Scientist: The target is a DUF1330 domain-containing protein, and the binder is an antibody Fv.

Target sequence: MPAYVIGQVEVTDPETFAKYGAQVPATIEQYGGRYLVRGGATEAIEGDWAPPRVVVLEFPTMEQLKKWYYSEEYKPLIALRQQSAKTQLSFVEGYIPS

Starting design: VH: QVQLVQSGAEVKKPGSSVKVSCKASGGSEKFSIYEISWVRQAPGQGLEWMGGIFPIVDMTNYAQKFQGRVTITADESTSTAYMELSSLRSEDTAVYYCARSGFFENMDVWGQGTTVTVSS VL: DIQMTQSPSSVSTSVGDRVTITCRASQDIRDFLAWYQQKPGKAPKLLIYDATNLQSGVPSRFSGSGSGTDFTLTISTLQPEDFATYYCQQDDRRPYTFGGGTKVDIK

Computed backbone of the complex, before any changes:
Amino acid sequence: MPAYVIGQVEVTDPETFAKYGAQVPATIEQYGGRYLVRGGATEAIEGDWAPPRVVVLEFPTMEQLKKWYYSEEYKPLIALRQQSAKTQLSFVEGYIPS
Amino acid sequence: QVQLVQSGAEVKKPGSSVKVSCKASGGSEKFSIYEISWVRQAPGQGLEWMGGIFPIVDMTNYAQKFQGRVTITADESTSTAYMELSSLRSEDTAVYYCARSGFFENMDVWGQGTTVTVSS
Amino acid sequence: DIQMTQSPSSVSTSVGDRVTITCRASQDIRDFLAWYQQKPGKAPKLLIYDATNLQSGVPSRFSGSGSGTDFTLTISTLQPEDFATYYCQQDDRRPYTFGGGTKVDIK
């Protein structure tokens, strides 16, 4: 079952965020992940949810997603992201219809 | 409002090297927060990405075709990126562009281009 | 590397016509595709990013569509300033790669 990271990102320190952004794609790729949405345009349709930037990552499994998130490669980048952006992330189990 | 201004045209002999500069001016944001890419275009041909640099972490990526011949560097103090291509051949005759992009942005600002002519 | 195949290589057309240019990626790139316009002697200019989003300052007669491997640039009502060469480019993964270009010429 595929698994997803769904995140909201509001950059507060562009210089520090650039350090994160330059390094993070390689870590995602190393663990079999890929971006489905990388800060794409958002349109609020119902309610007050209008985040400035949304990211969606896909991984082959929840196990692989968590290996990436807690990895030696990604773990140091968490600090850069948290210092430089307001972020909210959730891990979401995927669904494959049969 | 931000501009990328490149160094002037060059005429080079085969086997030599060329170093092209790309200076950012204007704009309110630091040069180093962007990736700076180098893209070339041979006469009558399409666009070809050569490589790029993330100056903030001094990290480079090169297209395999140019690995070993291209060196991309940046100087934050002068807001300038450089591309050096060695062992020049006649097929390296092209216009060389620099362009910037961000984590969320595509190549939205391009330099004017630098013509490099390699002839014997 | 992701190969980008662009068609047609050229089109002869008239002011006011609708122009459609296609681009196909050799692998799934989701919507990470850009379209550029280039006039002779000038640098490329970004028109469309993320397959469908119009860059600031670009006229609304330009539109992009598609996802995955198949993408289209449409000029709904061609203007005199639109005679140029158009390139697609994937930015899903390095090395970034461009289509071969489509020259839009006056008939």
């Amino acid at each position: 079952m595929p698994a997803y990271v769904i995140g909201q990102v509001e950059v507060t320190d562009p210089e520090t965020f650039a350090k994160y952004g330059a390094q993070v794609p390689a870590t995602i790729e190393q663990y079999g992940g890929r971006y489905l949405v990388r800060g794409g345009a958002t349109e609020a349709i119902e309610g007050d949810w209008a985040p400035p930037r949304v990211v969606v990552l896909e991984f082959p499994t929840m196990e692989q997603l968590k290996k990436w998130y807690y990895s030696e490669e990604y773990k140091p980048l968490i600090a850069l992201r948290q210092q430089s952006a307001k972020t909210q992330l959730s891990f979401v189990e995927g669904y494959i219809p049969s | 409002q931000v501009q990328l201004v490149q160094s002037g045209a060059e005429v080079k002999k085969p086997g030599s090297s060329v170093k092209v500069s790309c200076k950012a001016s204007g704009g309110s944001e630091k040069f180093s927060i962007y990736e700076i890419s180098w893209v070339r275009q041979a006469p009558g041909q399409g666009l070809e990405w050569m490589g790029g640099i993330f100056p903030i972490v001094d990290m480079t990526n090169y297209a395999q075709k140019f690995q070993g011949r291209v060196t991309i560097t940046a100087d934050e103090s002068t807001s300038t990126a450089y591309m050096e291509l060695s062992s020049l051949r006649s097929e390296d005759t092209a216009v060389y562009y620099c362009a910037r992009s961000g984590f969320f942005e595509n190549m939205d600002v391009w330099g004017q281009g630098t013509t490099v002519t390699v002839s014997s | 590397d992701i190969q980008m195949t662009q068609s047609p290589s050229s089109v002869s057309t008239s002011v006011g016509d609708r122009v459609t240019i296609t681009c196909r990626a050799s692998q799934d790139i989701r919507d990470f595709l850009a379209w550029y316009q280039q006039k002779p002697g000038k640098a490329p200019k970004l028109l469309i990013y993320d397959a469908t989003n119009l860059q600031s300052g670009v006229p609304s007669r330009f539109s992009g569509s598609g996802s995955g491997t198949d993408f289209t640039l449409t000029i709904s009502t061609l203007q005199p300033e639109d005679f140029a060469t158009y390139y697609c480019q994937q930015d899903d993964r390095r090395p970034y790669t461009f289509g071969g270009g489509t020259k839009v010429d006056i008939k």

How does the antibody sit?

Colleague: Structures and binding effects here are all computed, not measured. Numbering runs sequentially along each chain, and antibody residues carry VH or VL.

CDR-H1 and CDR-H2 lie along a target helix. VH I33, F54, I56, V57 and M59 together cover target P14, E15, A18, K19 and A22, and VH K30 forms a salt bridge with target E15. CDR-H3 spans helix and strands: VH F103 contacts target F17, G21, V24, Y35 and R38, while VH F104 contacts target F17, R38, G39 and R53.

Three target arginines have acidic partners: R53 pairs with VH E105, R34 with VL D28, and R38 with VL D91. VL F32 rests on target Y35 and R38, and VL R30 lies against target L36 and the like-charged R34. This design is our first reference.

Scientist: Does VH I33E/F104L leave predicted binding increased, decreased or unchanged?

Colleague: Greatly decreased, with no reliable pose. The first substitution puts an acid where isoleucine touched target E15, and the second removes a ring from between target F17 and R38. Repulsion or lost packing could each be responsible.

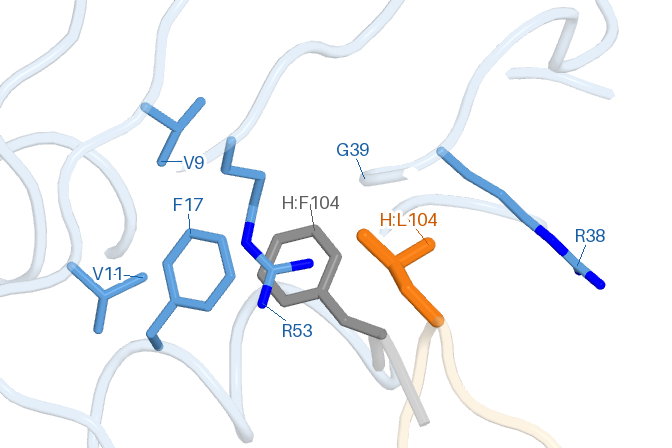
VH F104L near target F17, R38 and R53, with the old side chain gray, the new one orange and target residues blue. Throughout, dashed lines are the polar contacts of just the one model drawn; the discussion ignores those that don't recur across predictions.

Scientist: Is binding expected to be worse or better with VH F54L/I56M/F104L/VL D50Y?

Colleague: Far worse, and the placement is uncertain. VL D50 had no stable contact to lose, but the VH substitutions alter packing on the target helix and around target R38. Both candidates so far contain VH F104L, which makes it a suspect without isolating it.

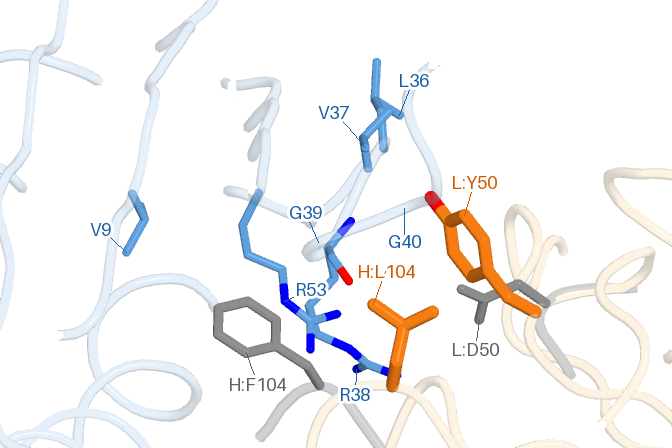
VH F104L and VL D50Y, overlaid on the reference pose, near target L36, R38 and R53.

Scientist: Is the VH I33L/VL F32L version predicted to be a better binder than the reference?

Colleague: No, a much poorer one, with no dependable pose. Leucine keeps both sites hydrophobic but changes their shape. It branches differently from the isoleucine against target P14, E15 and A18, and lacks the flat face that met target Y35 and R38. Hydrophobicity alone seems insufficient at one site or both.

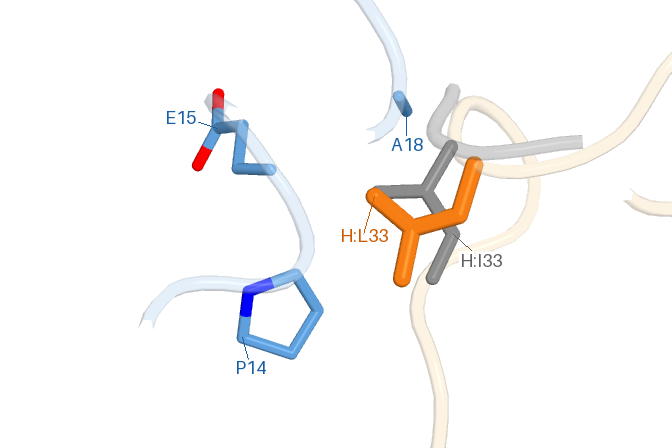
VH I33L beside target P14, E15 and A18.

Scientist: How does modelled binding shift, if at all, with VH K30F/I56K/F104W/VL R30F?

Colleague: Sharply downward, and the pose is unresolved. VH K30F removes the salt bridge partner of target E15, and VH I56K puts a positive charge near target K19. Either could hurt, and the effects of the other two substitutions can't be read separately.

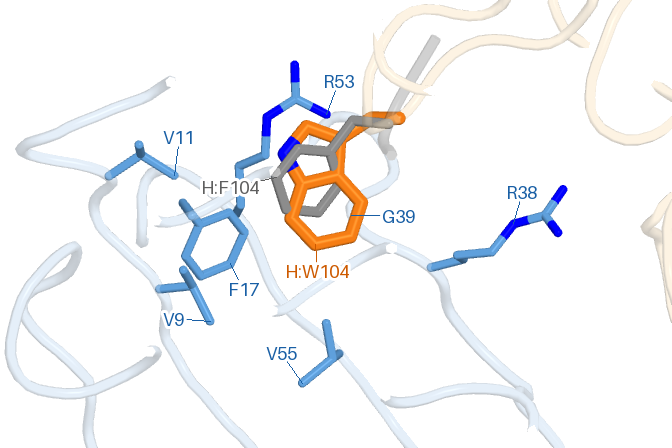
VH F104W with target V9, F17, R38 and V55.

Scientist: Does VH K30F/I33V/F54E/F104V strengthen predicted binding?

Colleague: No, it gets much weaker, with no trustworthy placement. The bridge to target E15 is again impossible, two packing side chains shrink, and an acid replaces the ring on target A22. The losses may well add up.

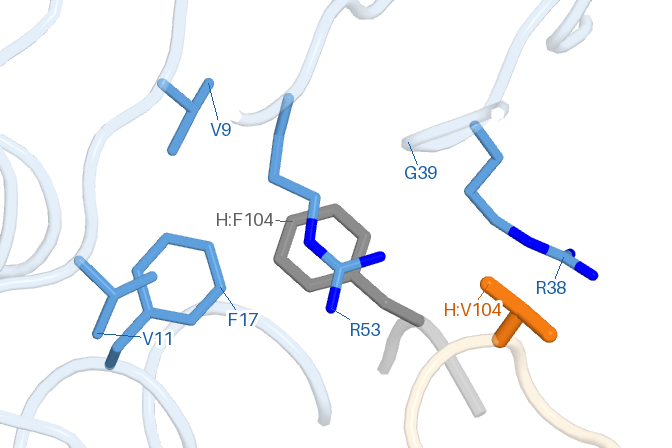
VH F104V, overlaid on the reference pose, near target F17, R38 and R53.

Scientist: How would you classify the predicted effect of VH V57E/VL D28G on binding?

Colleague: Decreased. VH E57 keeps valine's contact with target K19 and adds target Q23, but forms no salt bridge with the lysine. VL G28 gives up the bridge to target R34, and VH F103 loses touch with target Y35. The added contact apparently doesn't cover those losses.

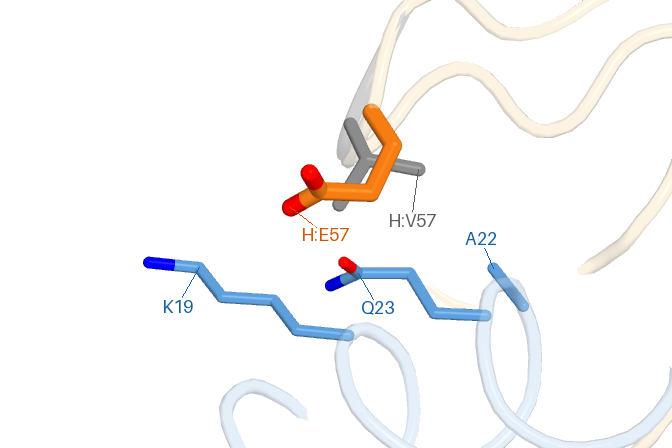
VH V57E beside target K19, A22 and Q23.

Scientist: Worse or better in the predictions with VH F104Q/VL F32K?

Colleague: Much worse, with no clear pose. Two rings that contacted target R38 give way to flexible polar chains. Aromatic faces pack well against arginine, so removing both may leave it poorly held.

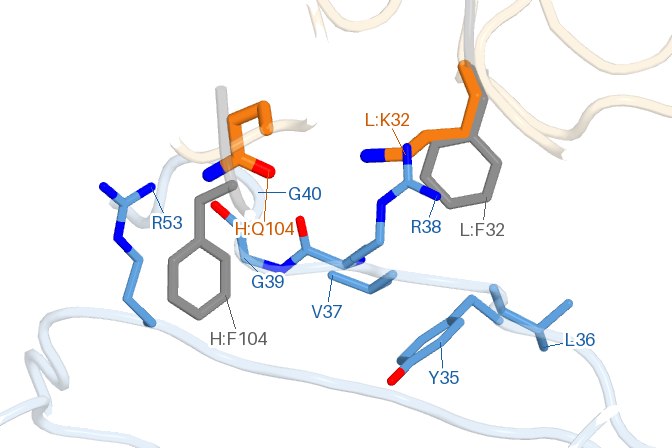
VH F104Q and VL F32K, overlaid on the reference pose, near target Y35, R38 and R53.

Scientist: Would VH F104W/VL R30Y be expected to outperform the reference?

Colleague: Yes, it's the better predicted binder and becomes the reference. VH W104 keeps phenylalanine's contacts and also reaches target V9 and V55, suggesting that the larger ring fills a hydrophobic recess. VL Y30 stays on target L36 while removing a positive charge beside target R34.

VH F103 also gains a backbone hydrogen bond to target R38, although VL D91 loses its hydrogen bond and salt bridge there. Either substitution could supply the gain. The earlier setback with VH F104W therefore probably came from its companions.

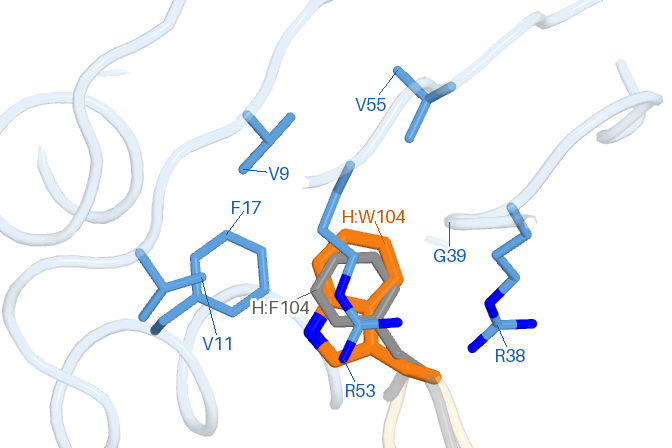
VH F104W among target V9, F17, R38, R53 and V55.

Scientist: Which way does predicted binding move with VH F103Y/VL D92T?

Colleague: Upward, and both are carried forward. VH Y103 retains the ring's packing and the backbone bond to target R38, restores contact with target V24, and adds a hydrogen bond to target Y35. Its hydroxyl is a plausible source of the gain. However, although VL 92 makes no lasting contact before or after, neighbouring VL R93 gains a salt bridge to target E29, so the credit may be shared.

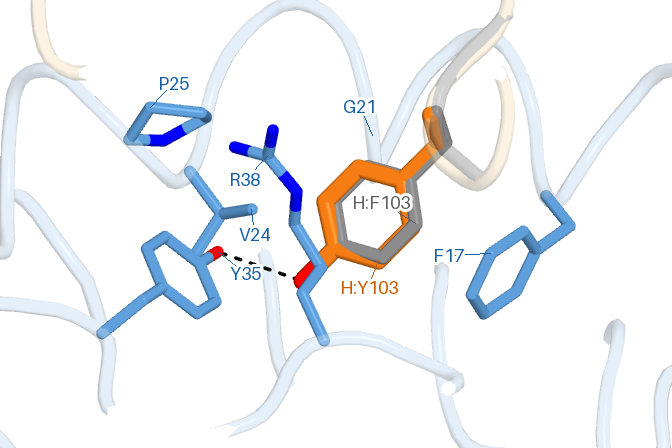
VH F103Y with target F17, V24, Y35 and R38.

Scientist: Is VH V57Q/Y103E expected to strengthen binding?

Colleague: No, it weakens greatly, and no pose is convincing. Glutamate puts a charge where a ring lay against target F17, G21 and V24, probably a poor match for that nonpolar surface. The contribution of VH Q57, replacing valine by target K19, is unknown.

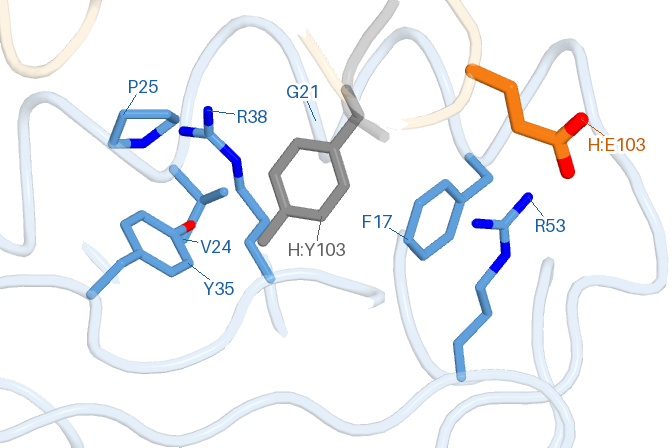
VH Y103E, overlaid on the reference pose, near target F17, V24 and Y35.

Scientist: Increased, decreased or unchanged: what is predicted for VH F54Y/N106P/VL D31N/F32R?

Colleague: Increased, so this is the new reference, though the contacts don't explain why. VH Y54 sits on target A22 as phenylalanine did, VH 106 still has no regular contact, and VL 31 still only grazes target L36. VL R32 even trades packing on target Y35, L36 and R38 for a like charge near that arginine. Proline might stiffen CDR-H3, but that is conjecture.

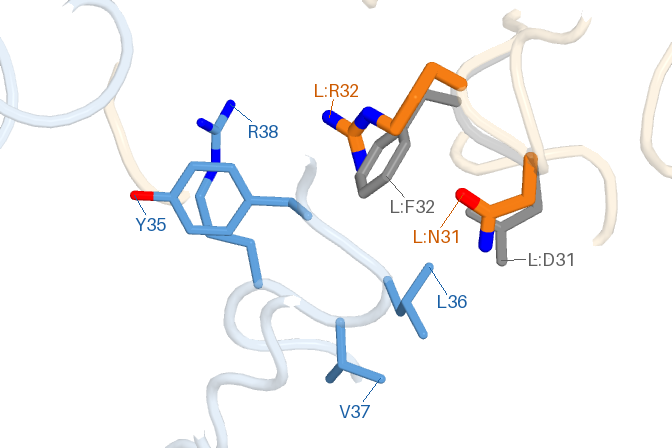
VL F32R and VL D31N near target Y35, L36 and R38.

Scientist: Does modelled binding get worse or better with VH Y103N/VL Y30D?

Colleague: Far worse, without a credible pose. Asparagine can form hydrogen bonds but is probably too short to span target F17 to Y35 as tyrosine does. Aspartate also replaces the ring on target L36 with a charge.

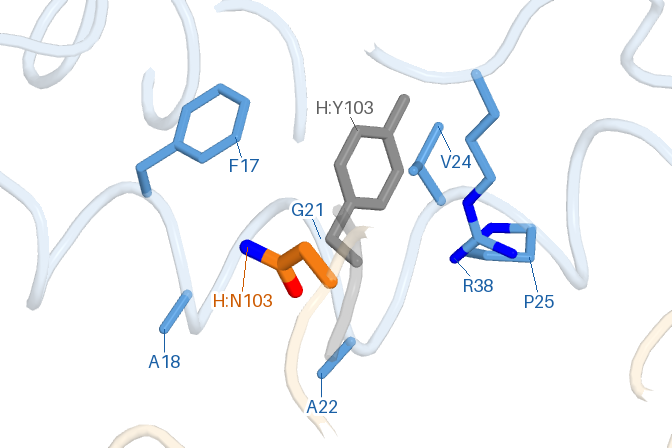
VH Y103N near target F17, G21, V24 and R38.

Scientist: Do the predictions make VH V57I/Y103F/VL Y30S/R32Y a better binder than the reference?

Colleague: No, a poorer one. VH F103 keeps tyrosine's packing but loses the hydrogen bond to target Y35, and VL S30 merely brushes target L36 and its neighbours. Contacts from VH I56 to target E15 and VH W104 to target V11 also disappear. These losses seem to outweigh VH I57 reaching target A22 and Q23 and VL Y32 packing against target Y35 and R38.

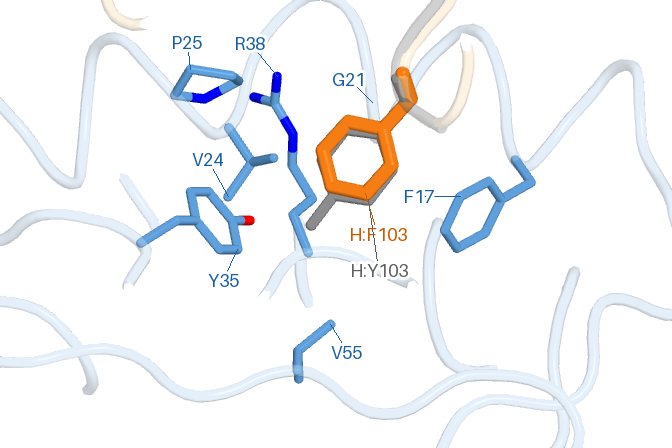
VH Y103F with target F17, V24, Y35 and R38.

Scientist: What shift in binding, if any, is computed for VH Y103P/VL Y30T?

Colleague: A steep drop. VH P103 hardly reaches target F17 and R38 and makes neither of tyrosine's hydrogen bonds, while VH W104 loses target V11. There are gains: VL T30 contacts target R34 as well as L36 and bonds to the backbone of target Y35, VH E105 bridges to target R53, and VL R32 packs against target R38. Apparently these can't replace the central ring.

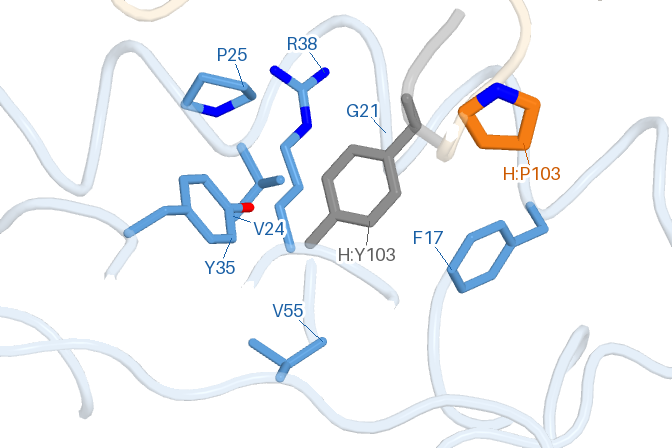
VH Y103P near target F17, Y35 and R38.

Scientist: Does predicted binding strengthen with VH I33V/V57S/Y103L/W104F?

Colleague: No, it becomes much weaker, and the placement is doubtful. All four side chains shrink, two against the target helix and two around target F17 and R38. Packing is likely lost in several places.

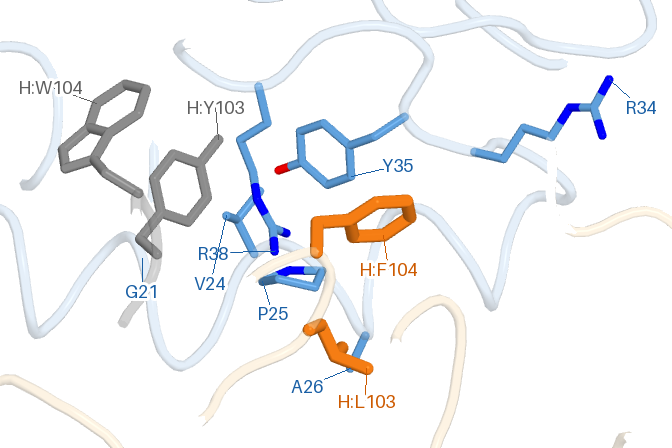
VH Y103L and W104F, overlaid on the reference pose, near target V24, Y35 and R38.

Scientist: How would you class the modelled effect of VH W104Y/VL R93N on binding?

Colleague: Greatly decreased. VH Y104 still meets target F17, R38, G39 and R53, but loses target V9, V11 and V55. VL N93 keeps contact with target E29 and adds a hydrogen bond. That points to the vacated hydrophobic recess, though VL 93 also loses its charge.

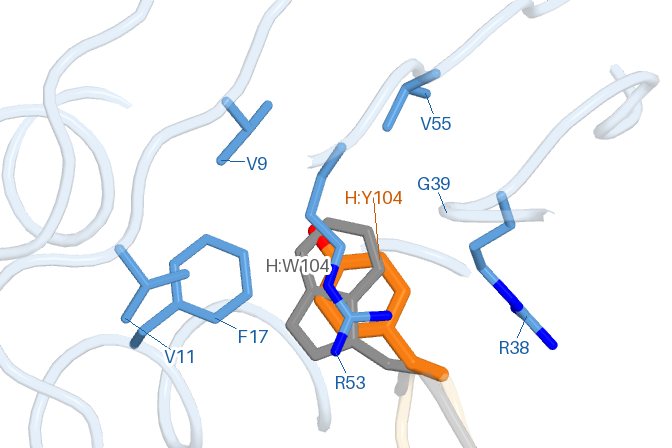
VH W104Y with target V9, V11, F17 and V55.

Scientist: Should we expect worse or better binding with VH G102Q/Y103V/W104D/VL Y30M?

Colleague: Far worse, and no pose stands out. Both CDR-H3 rings go, as does the ring on target L36. Aspartate might complement target R38 or R53, but it can't cover the valines. VH G102 had no persistent contact, though replacing glycine could strain the loop.

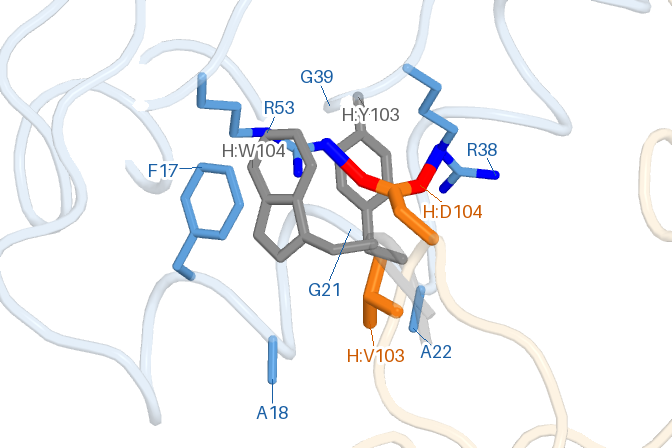
VH W104D and Y103V near target F17, R38 and R53.

Scientist: Is the VH I56F/Y103W version expected to bind better than the reference?

Colleague: No, far more poorly, and its position is uncertain. Both side chains grow. Phenylalanine may crowd target E15, A18 and K19, while tryptophan lacks tyrosine's hydroxyl and may not fit beside target G21 and V24.

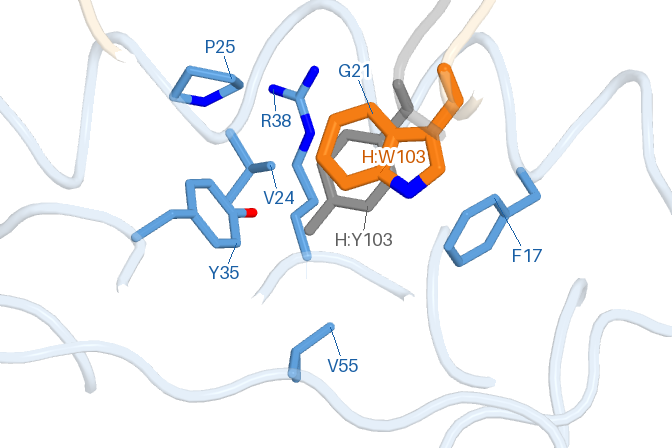
VH Y103W near target F17, G21, V24 and Y35.

Scientist: Which design comes out best overall?

Colleague: The current reference, carrying VH F54Y/F103Y/F104W/N106P/VL R30Y/D31N/F32R/D92T. It is predicted to bind far better than the start, with a confidently modelled interface.

Final design: VH: QVQLVQSGAEVKKPGSSVKVSCKASGGSEKFSIYEISWVRQAPGQGLEWMGGIYPIVDMTNYAQKFQGRVTITADESTSTAYMELSSLRSEDTAVYYCARSGYWEPMDVWGQGTTVTVSS VL: DIQMTQSPSSVSTSVGDRVTITCRASQDIYNRLAWYQQKPGKAPKLLIYDATNLQSGVPSRFSGSGSGTDFTLTISTLQPEDFATYYCQQDTRRPYTFGGGTKVDIK

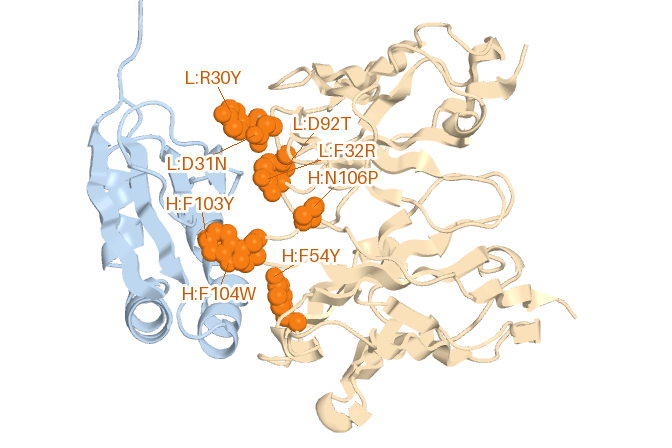
The final complex, with the target pale blue, the binder pale orange and side chains that differ from the start as orange spheres.

Scientist: So what does this target want from a binder?

Colleague: The predictions favor two particular CDR-H3 rings around target F17 and R38: tyrosine at VH 103, hydrogen-bonded to target Y35, and tryptophan at VH 104, reaching target V9, V11 and V55.

Along the helix, they favor keeping compact, branched hydrophobic residues at VH 33, 56 and 57, with an aromatic at VH 54 and VH M59 over target A22. At the edges, they favor VL Y30 on target L36 and the salt bridges from VH K30 to target E15 and VL D28 to target R34. Arginine at VL 32 is tolerated, though not shown to help.

Every candidate changes several positions, so these preferences are inferences. The clearest things to avoid are small, aliphatic or charged replacements for either CDR-H3 ring, and giving up that central packing for extra polar contacts at the rim.